Supplementary Note: Successive Substitutions in a 93-Residue Minibinder Against a Nuclear Transport Factor 2 Family Protein

The target was a nuclear transport factor 2 family protein from Actinomycetes.

Target sequence: MFRMTQYPAPADVAVRFIKAWGSQDMDAVAGLLAEDVTFESPRMKVHGAESTLATLGEFSQVVTGIDVLAVLGDDRQAMIMYDMATGPFGTLRVVDHLIVENGKIKADSIVFDTYELRKAQEG

Starting minibinder, the first parent sequence: GLFARFREIRRAARAGEPLDDVIDPDDGSKRSLYAFVFAMVVLGPEARPLISRRAREKLGRRLERDPRVARWAELVLAKKQRRERRAAAERER

Predicted structure:
Amino acid sequence: MFRMTQYPAPADVAVRFIKAWGSQDMDAVAGLLAEDVTFESPRMKVHGAESTLATLGEFSQVVTGIDVLAVLGDDRQAMIMYDMATGPFGTLRVVDHLIVENGKIKADSIVFDTYELRKAQEG
Amino acid sequence: GLFARFREIRRAARAGEPLDDVIDPDDGSKRSLYAFVFAMVVLGPEARPLISRRAREKLGRRLERDPRVARWAELVLAKKQRRERRAAAERER
Repeated sequence: MFRMTQYPAPADVAVRFIKAWGSQDMDAVAGLLAEDVTFESPRMKVHGAESTLATLGEFSQVVTGIDVLAVLGDDRQAMIMYDMATGPFGTLRVVDHLIVENGKIKADSIVFDTYELRKAQEG
Repeated sequence: GLFARFREIRRAARAGEPLDDVIDPDDGSKRSLYAFVFAMVVLGPEARPLISRRAREKLGRRLERDPRVARWAELVLAKKQRRERRAAAERER
């Protein structure tokens, strides 16, 4: 009998990832990222777990709440839509597309309306 | 932008440098209030001694008059306190 691989479904990984990130549990986030993860948003693209953690950790500092609206996935990927409450930017509706291999996120591509971020970028 | 300012505050706080150049009490923009909240609440004890008394008093009064930013500060603090209580409870198990 073959040994069965027991990884959580990509949709479950997606929910764990977004909830951990929104609560600033960056150790939990790190445990879900592949070492060679790629992260892409409308404003940036980074490669590798260390850079991705730094990017996610920085944004998590302004997040005050997460409300997951929908999760769909198959055995390799997930799409998760959520409302992300923030202090400086108000509530942002976000979708992540995640590629998941062996229980780890290999790619995270996110979409959201950047208007409030663009307004705040003047320093 | 705003996150670049947060990175500079963190760098300066780690170096023990005064934060007056990045948290300007005379700057009327909301970005000054966000920077103040970040330093006082997110960084906390690391940064508080590096903010002048004048900046703390003036920006503190502005914060009291801005309910949206004050609400953000309250929610960030509550989230920190919940994380600290959760960590303490895990040590007790």

Every structure and outcome below is a prediction model's reading of the interface, not a laboratory measurement, and whether any of these designs really binds is unknown.

1. The first mutant carried Arg10Tyr. Arg10, on the binder's helix 1, made a modelled hydrogen bond to target Gln61. The mutant was expected to be a weaker binder than the parent sequence, which was kept. Tyr10 could not be placed reliably, so its contacts are unknown. Losing a long, charged side chain able to reach Gln61 may have contributed.

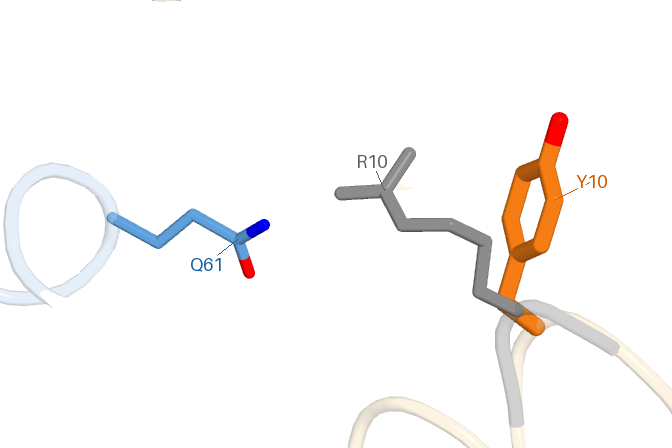
Close-up of Arg10Tyr near target Gln61, with the old side chain in gray, the new one in orange and the target residue in blue. In every panel, a dashed line is a polar contact in that particular model; the description keeps to bonds found in a majority of the models.

2. Phe38Ser was tested next. Phe38, on helix 2 of the binder, packed against target Gln61. With serine there, the design was expected to be a weaker binder, and the parent sequence again stayed. The model gave no dependable position for Ser38. Serine is much smaller than phenylalanine and has no aromatic ring, so it probably covered less of the target.

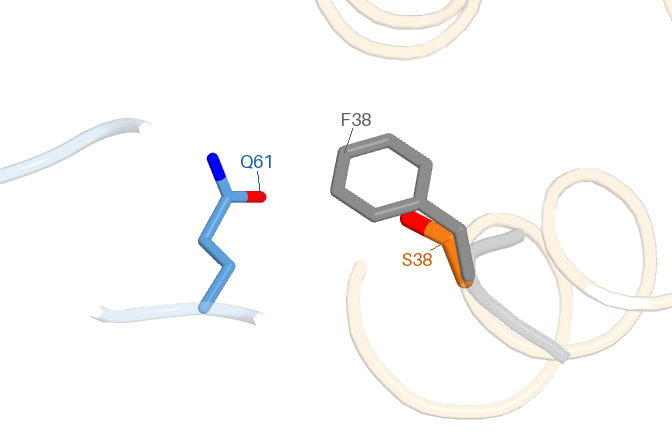
Close-up of Phe38Ser near target Gln61.

3. The third mutant carried Glu90Arg, near the end of helix 4. Glu90 had no lasting contact with the target. The mutant was expected to be a far stronger binder, and it became the new parent sequence. Arg90 formed a salt bridge with target Asp25, an acidic residue that would be expected to repel glutamate and attract arginine. Elsewhere on the binder, Phe6 now packed on target Val62 and Tyr34 contacted Gly87, including a hydrogen bond to its backbone, while Arg68 lost its own bond to that backbone.

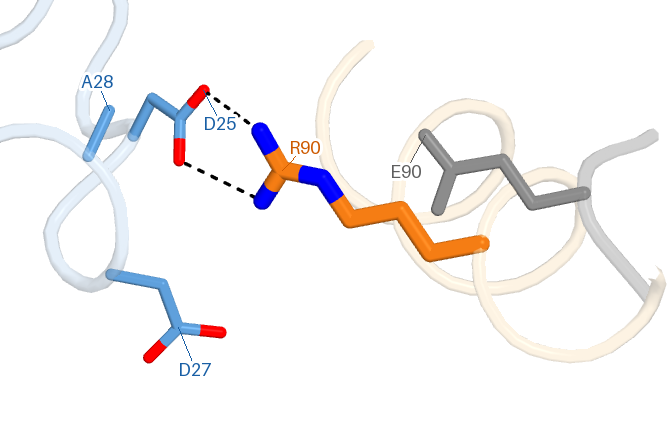
Close-up of Glu90Arg with target Asp25, Asp27 and Ala28, the old binder laid onto the new pose.

4. Two substitutions were combined: Phe3Arg + Val76Leu. Phe3, on helix 1, packed on target Glu58, Phe59, Val62 and Phe89; Val76, on helix 4, only grazed Gln61 and Thr64. This mutant was expected to be a much weaker binder, so the parent sequence was unchanged. Neither new residue was positioned reliably. A charged arginine is a poor substitute for phenylalanine among the target's nonpolar side chains, although the pair does not show which substitution did the harm.

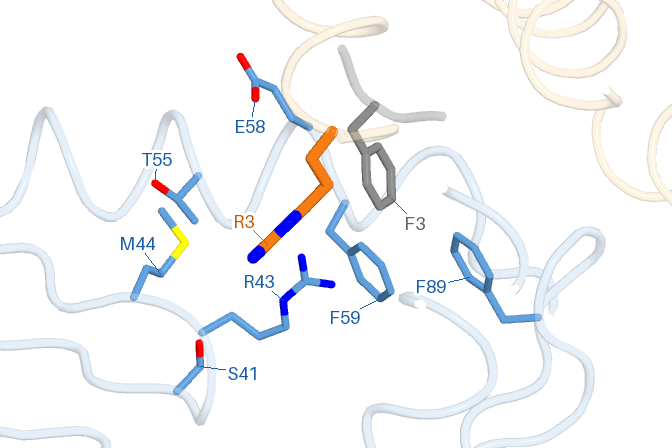
Close-up of Phe3Arg with target Ser41, Arg43, Met44, Thr55, Glu58, Phe59 and Phe89.

5. Tyr34Phe removed a single hydroxyl group from helix 2. Tyr34 packed on target Gly87 and Pro88 and hydrogen-bonded to the backbone of Gly87. A much weaker binder was expected, and the parent sequence held. Phe34 still packed on Pro88, but its contacts with Gly87 were gone, as was the packing of binder Phe6 on Val62. Phenylalanine's side chain cannot hydrogen-bond as tyrosine's can, which probably explains part of the loss.

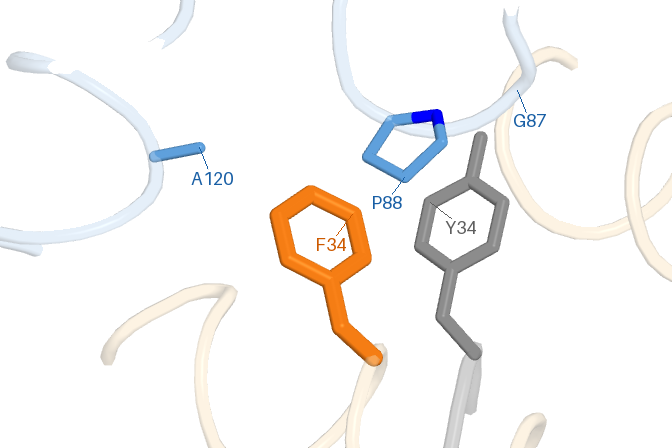
Close-up of Tyr34Phe with target Gly87, Pro88 and Ala120.

6. The next mutant joined Phe6Ile + Tyr34Ser. In the parent sequence, Phe6 on helix 1 packed on target Val62, and Tyr34 made the Gly87 and Pro88 contacts already described. The double mutant was expected to be a far weaker binder and was not carried forward. Neither replacement settled into a trustworthy position. Both substitutions removed an aromatic ring, which likely reduced packing, but their separate effects cannot be told apart.

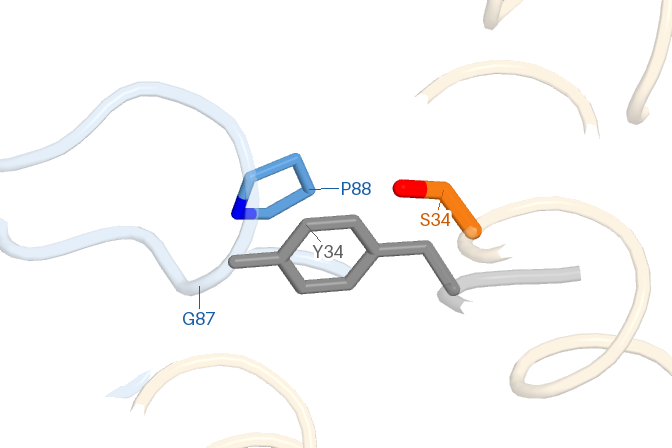
Close-up of Tyr34Ser with target Gly87 and Pro88.

7. Leu75Thr altered helix 4, where Leu75 packed on target Thr64. The result was expected to be a much weaker binder, leaving the parent sequence in place. Thr75 still packed on Thr64, and binder Val42, Arg68 and Trp72 gained contacts, but Phe6 lost Val62 and Tyr34 lost Gly87. Threonine is smaller and more polar than leucine, so weaker nonpolar packing is a plausible cause.

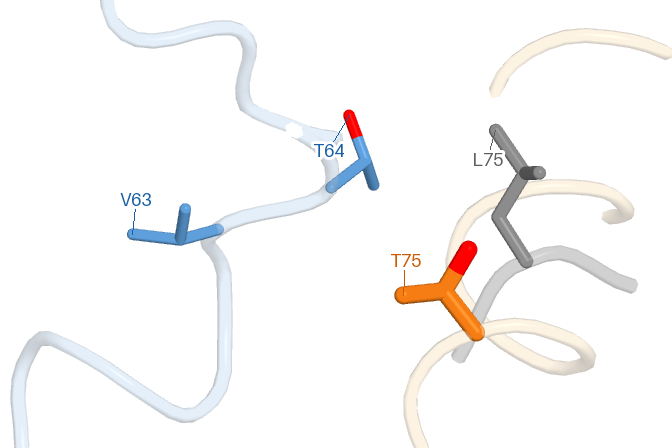
Close-up of Leu75Thr with target Val63 and Thr64.

8. Arg90Tyr revisited the position that formed a salt bridge with target Asp25. The mutant was expected to be a weaker binder, and Arg90 was retained. Tyr90 had no lasting contact with the target. Tyrosine carries no positive charge with which to pair with Asp25, the likeliest reason for the decline.

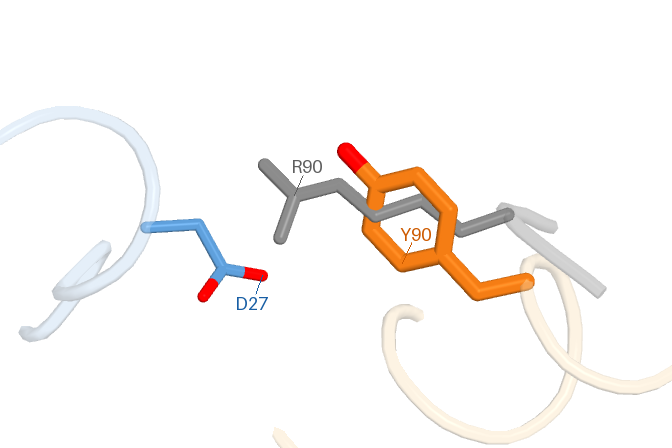
Close-up of Arg90Tyr near target Asp27, the old binder laid onto the new pose.

9. Leu2Ile + Arg7Glu changed two helix 1 residues. Leu2 packed on target Pro88, while Arg7 packed on Glu58 and formed a salt bridge with it. The pair was expected to give a far weaker binder, and the parent sequence stayed. Neither new side chain was placed with any certainty. Glutamate at position 7 would put like charges near each other, a probable penalty, though the contribution of Leu2Ile remains unknown.

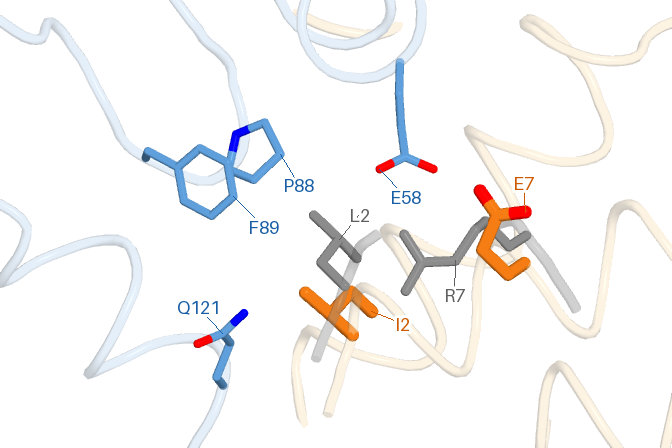
Close-up of Leu2Ile + Arg7Glu with target Glu58, Pro88, Phe89 and Gln121, the variant laid onto the earlier design's pose.

10. Arg7Lys + Phe38Leu made two milder exchanges. Arg7 held the same contacts with target Glu58, and Phe38 now made only slight contact with Gln61. Even so, the mutant was expected to be a much weaker binder and was set aside. Lys7 kept both the packing and the salt bridge, and Leu38 touched Gln61 as lightly as before. The listed contacts therefore do not explain the drop.

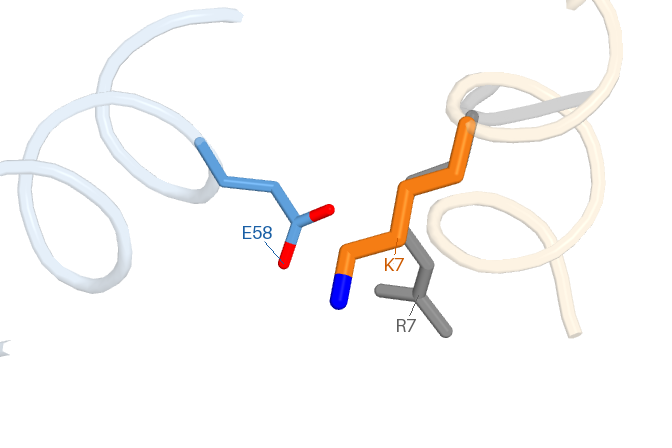
Close-up of Arg7Lys with target Glu58.

11. Arg86Thr was made on helix 4. Arg86 formed a salt bridge with target Asp25, packed on it, and hydrogen-bonded to the backbone of Ser23 and Gln24. The mutant was expected to be a weaker binder, so the parent sequence remained. Thr86 kept no lasting contact. Threonine is shorter and uncharged, and probably could not replace this group of interactions.

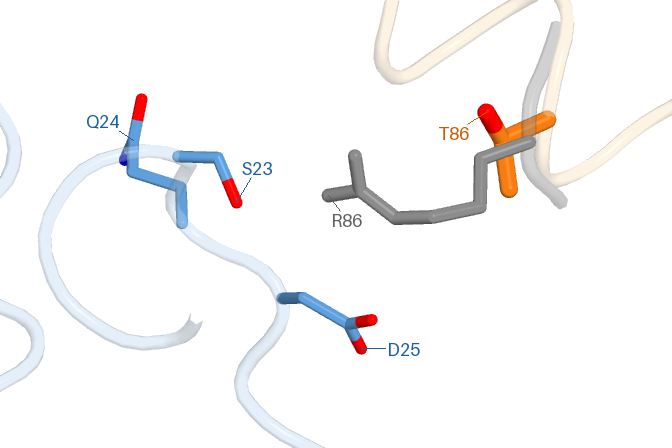
Close-up of Arg86Thr with target Ser23, Gln24 and Asp25.

12. Lys30Arg + Val76Leu joined a helix 2 residue without lasting target contact to a helix 4 residue that only grazed target Gln61 and Thr64. This mutant was expected to be a stronger binder and became the new parent sequence. Leu76 packed on Val62 and Thr64, whereas Arg30 still made no steady contact. Arg68 gained hydrogen bonds to the backbone of Gly87 and Pro88, while Tyr34 lost its bond to Gly87. Leucine's larger nonpolar side chain may have helped, but the pair does not prove it.

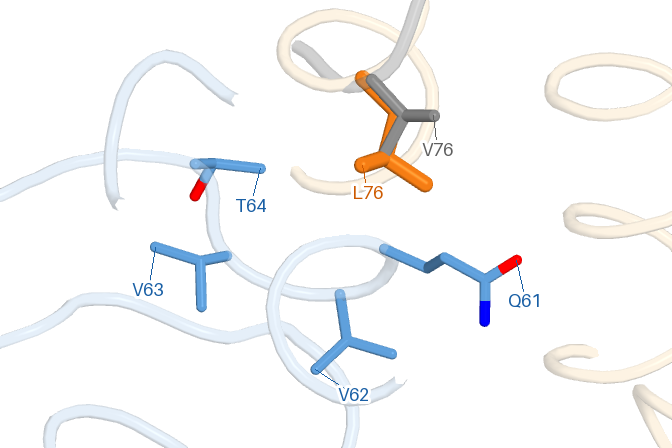
Close-up of Val76Leu with target Gln61, Val62, Val63 and Thr64.

13. Leu76Val + Arg86His followed. Leu76 packed on target Val62 and Thr64; Arg86 held Asp25 and the backbone of Ser23 and Gln24. The mutant was expected to be a far weaker binder, and the parent sequence was kept. Val76 only brushed Gln61 and Thr64, and His86 made no steady contact, although Tyr34 regained its bond to Gly87. Less nonpolar bulk and a lost salt bridge both offer plausible reasons, not separable here.

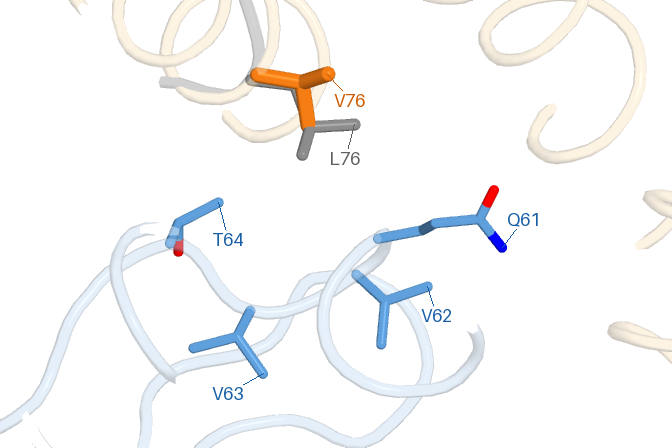
Close-up of Leu76Val with target Gln61, Val62, Val63 and Thr64.

14. Arg10Ala + Arg86Glu removed two positive charges. Arg10 hydrogen-bonded to target Gln61, and Arg86 made the Ser23, Gln24 and Asp25 contacts. The double mutant was expected to be a weaker binder and was not adopted. Neither new residue held a steady contact, and Phe6 lost its packing on Val62. Glutamate would be expected to repel Asp25, but the share due to each substitution is unresolved.

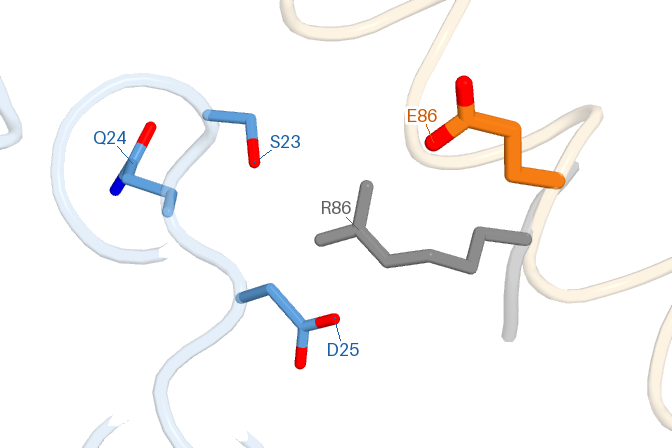
Close-up of Arg86Glu with target Ser23, Gln24 and Asp25.

15. Leu76Glu tested position 76 alone, where leucine packed on target Val62 and Thr64. A much weaker binder was expected, and Leu76 was retained. Glu76 made only slight contact with Gln61, Val62, Val63 and Thr64. A charged side chain probably suits this partly nonpolar patch poorly.

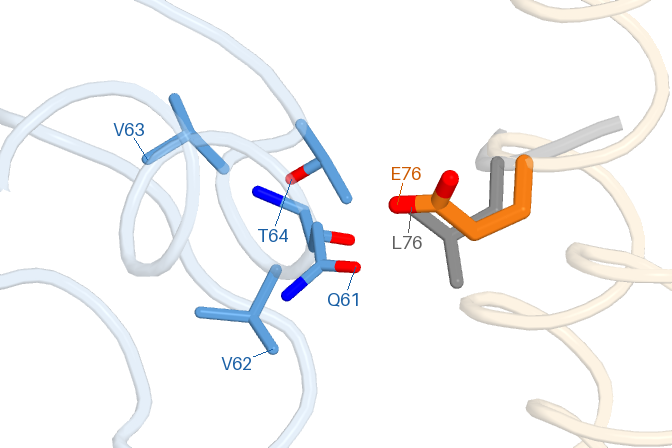
Close-up of Leu76Glu with target Gln61, Val62, Val63 and Thr64.

16. Arg31Leu changed a helix 2 residue that packed on target Gly123. The mutant was expected to bind about as well as the parent sequence, which was left unchanged. Leu31 had no lasting target contact, and Arg68 lost its hydrogen bond to the backbone of Pro88. The original Gly123 contact apparently contributed little.

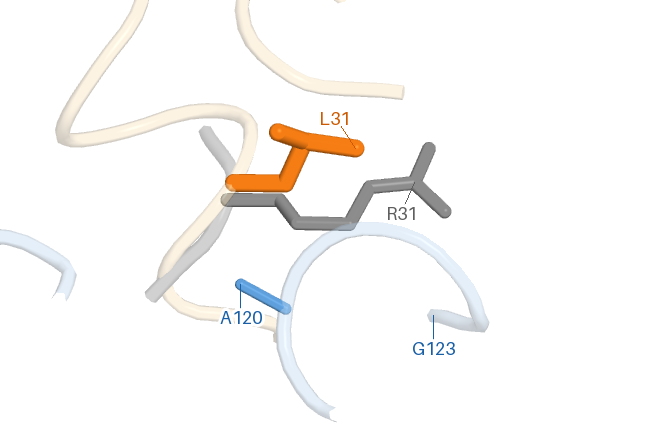
Close-up of Arg31Leu with target Ala120 and Gly123.

17. Trp72Gln + Lys79Val changed two helix 4 residues. Trp72 packed on target Val62, Gly87 and Pro88 and hydrogen-bonded to the backbone of Val62; Lys79 hydrogen-bonded to Gln24 and to the backbone of Ser60 and Val63. The mutant was expected to be a far weaker binder, and the parent sequence stood. Neither replacement could be located reliably. Glutamine lacks tryptophan's broad aromatic surface, and valine's side chain cannot hydrogen-bond, so either loss could matter.

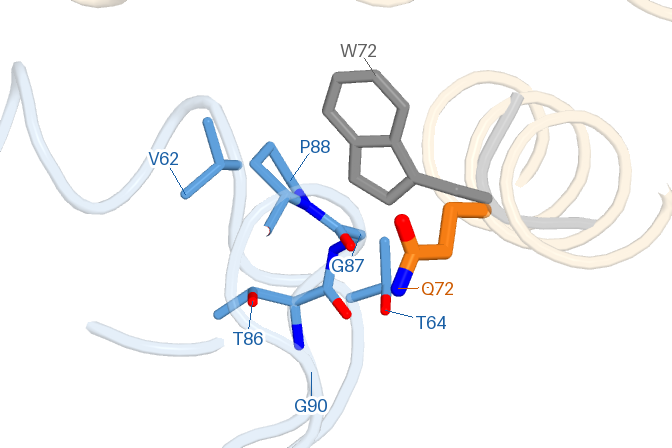
Close-up of Trp72Gln with target Val62, Thr64, Thr86, Gly87, Pro88 and Gly90, the variant laid onto the earlier design's pose.

18. Leu76Val + Arg90Glu altered the packing on target Val62 and Thr64 and the salt bridge with Asp25. This mutant was expected to be a much weaker binder, so the parent sequence remained. Val76 only skimmed Thr64, and Glu90 made no steady contact, despite new contacts from Tyr34 and Lys79. Reduced bulk and the return of a negative charge near Asp25 are both likely contributors.

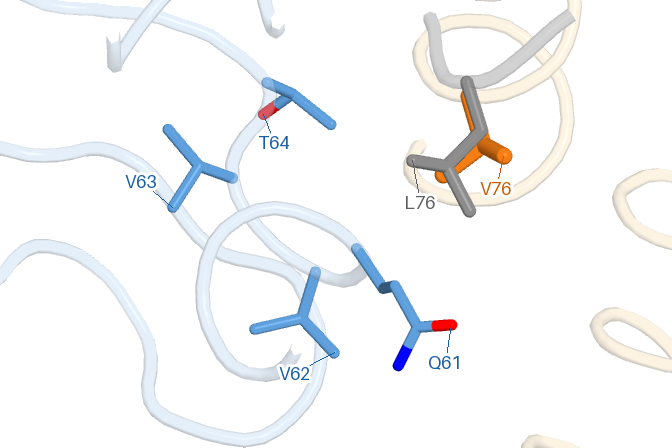
Close-up of Leu76Val with target Gln61, Val62, Val63 and Thr64.

The best design overall was therefore the starting minibinder with Lys30Arg + Val76Leu + Glu90Arg, expected to be a far stronger binder than the start.

Final sequence: GLFARFREIRRAARAGEPLDDVIDPDDGSRRSLYAFVFAMVVLGPEARPLISRRAREKLGRRLERDPRVARWAELLLAKKQRRERRAAARRER

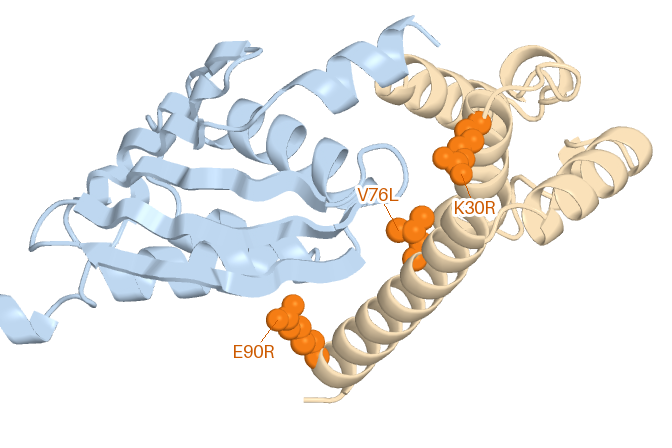
The whole final complex, with the target in pale blue, the binder in pale orange and the side chains that differ from the start as orange spheres.

For this target, the predictions favored a binder with positive charge facing Asp25 and nonpolar bulk facing the surface around Val62, Thr64 and Pro88. Arginine was the best residue tried at binder positions 86 and 90; neutral or acidic replacements there should be avoided, with the single substitutions Arg86Thr and Arg90Tyr giving the clearest support. Position 75 favored leucine over threonine, and position 76 clearly disfavored glutamate. Leucine's advantage over valine at position 76 is likely but was never isolated.

Aromatic residues were favored at positions 34 and 38. Tyrosine outperformed phenylalanine at position 34, though the final design no longer showed its hydrogen bond to Gly87, so that bond alone may not explain the preference. Arginine was preferred to tyrosine at position 10, facing Gln61. Phe3, Phe6, Trp72 and Lys79 also appear worth keeping, but they were changed only in pairs. So was Arg7, where even a lysine that kept the salt bridge to Glu58 appeared in a much weaker mutant. Position 31 tolerated leucine, and the value of arginine at position 30 remains unproven.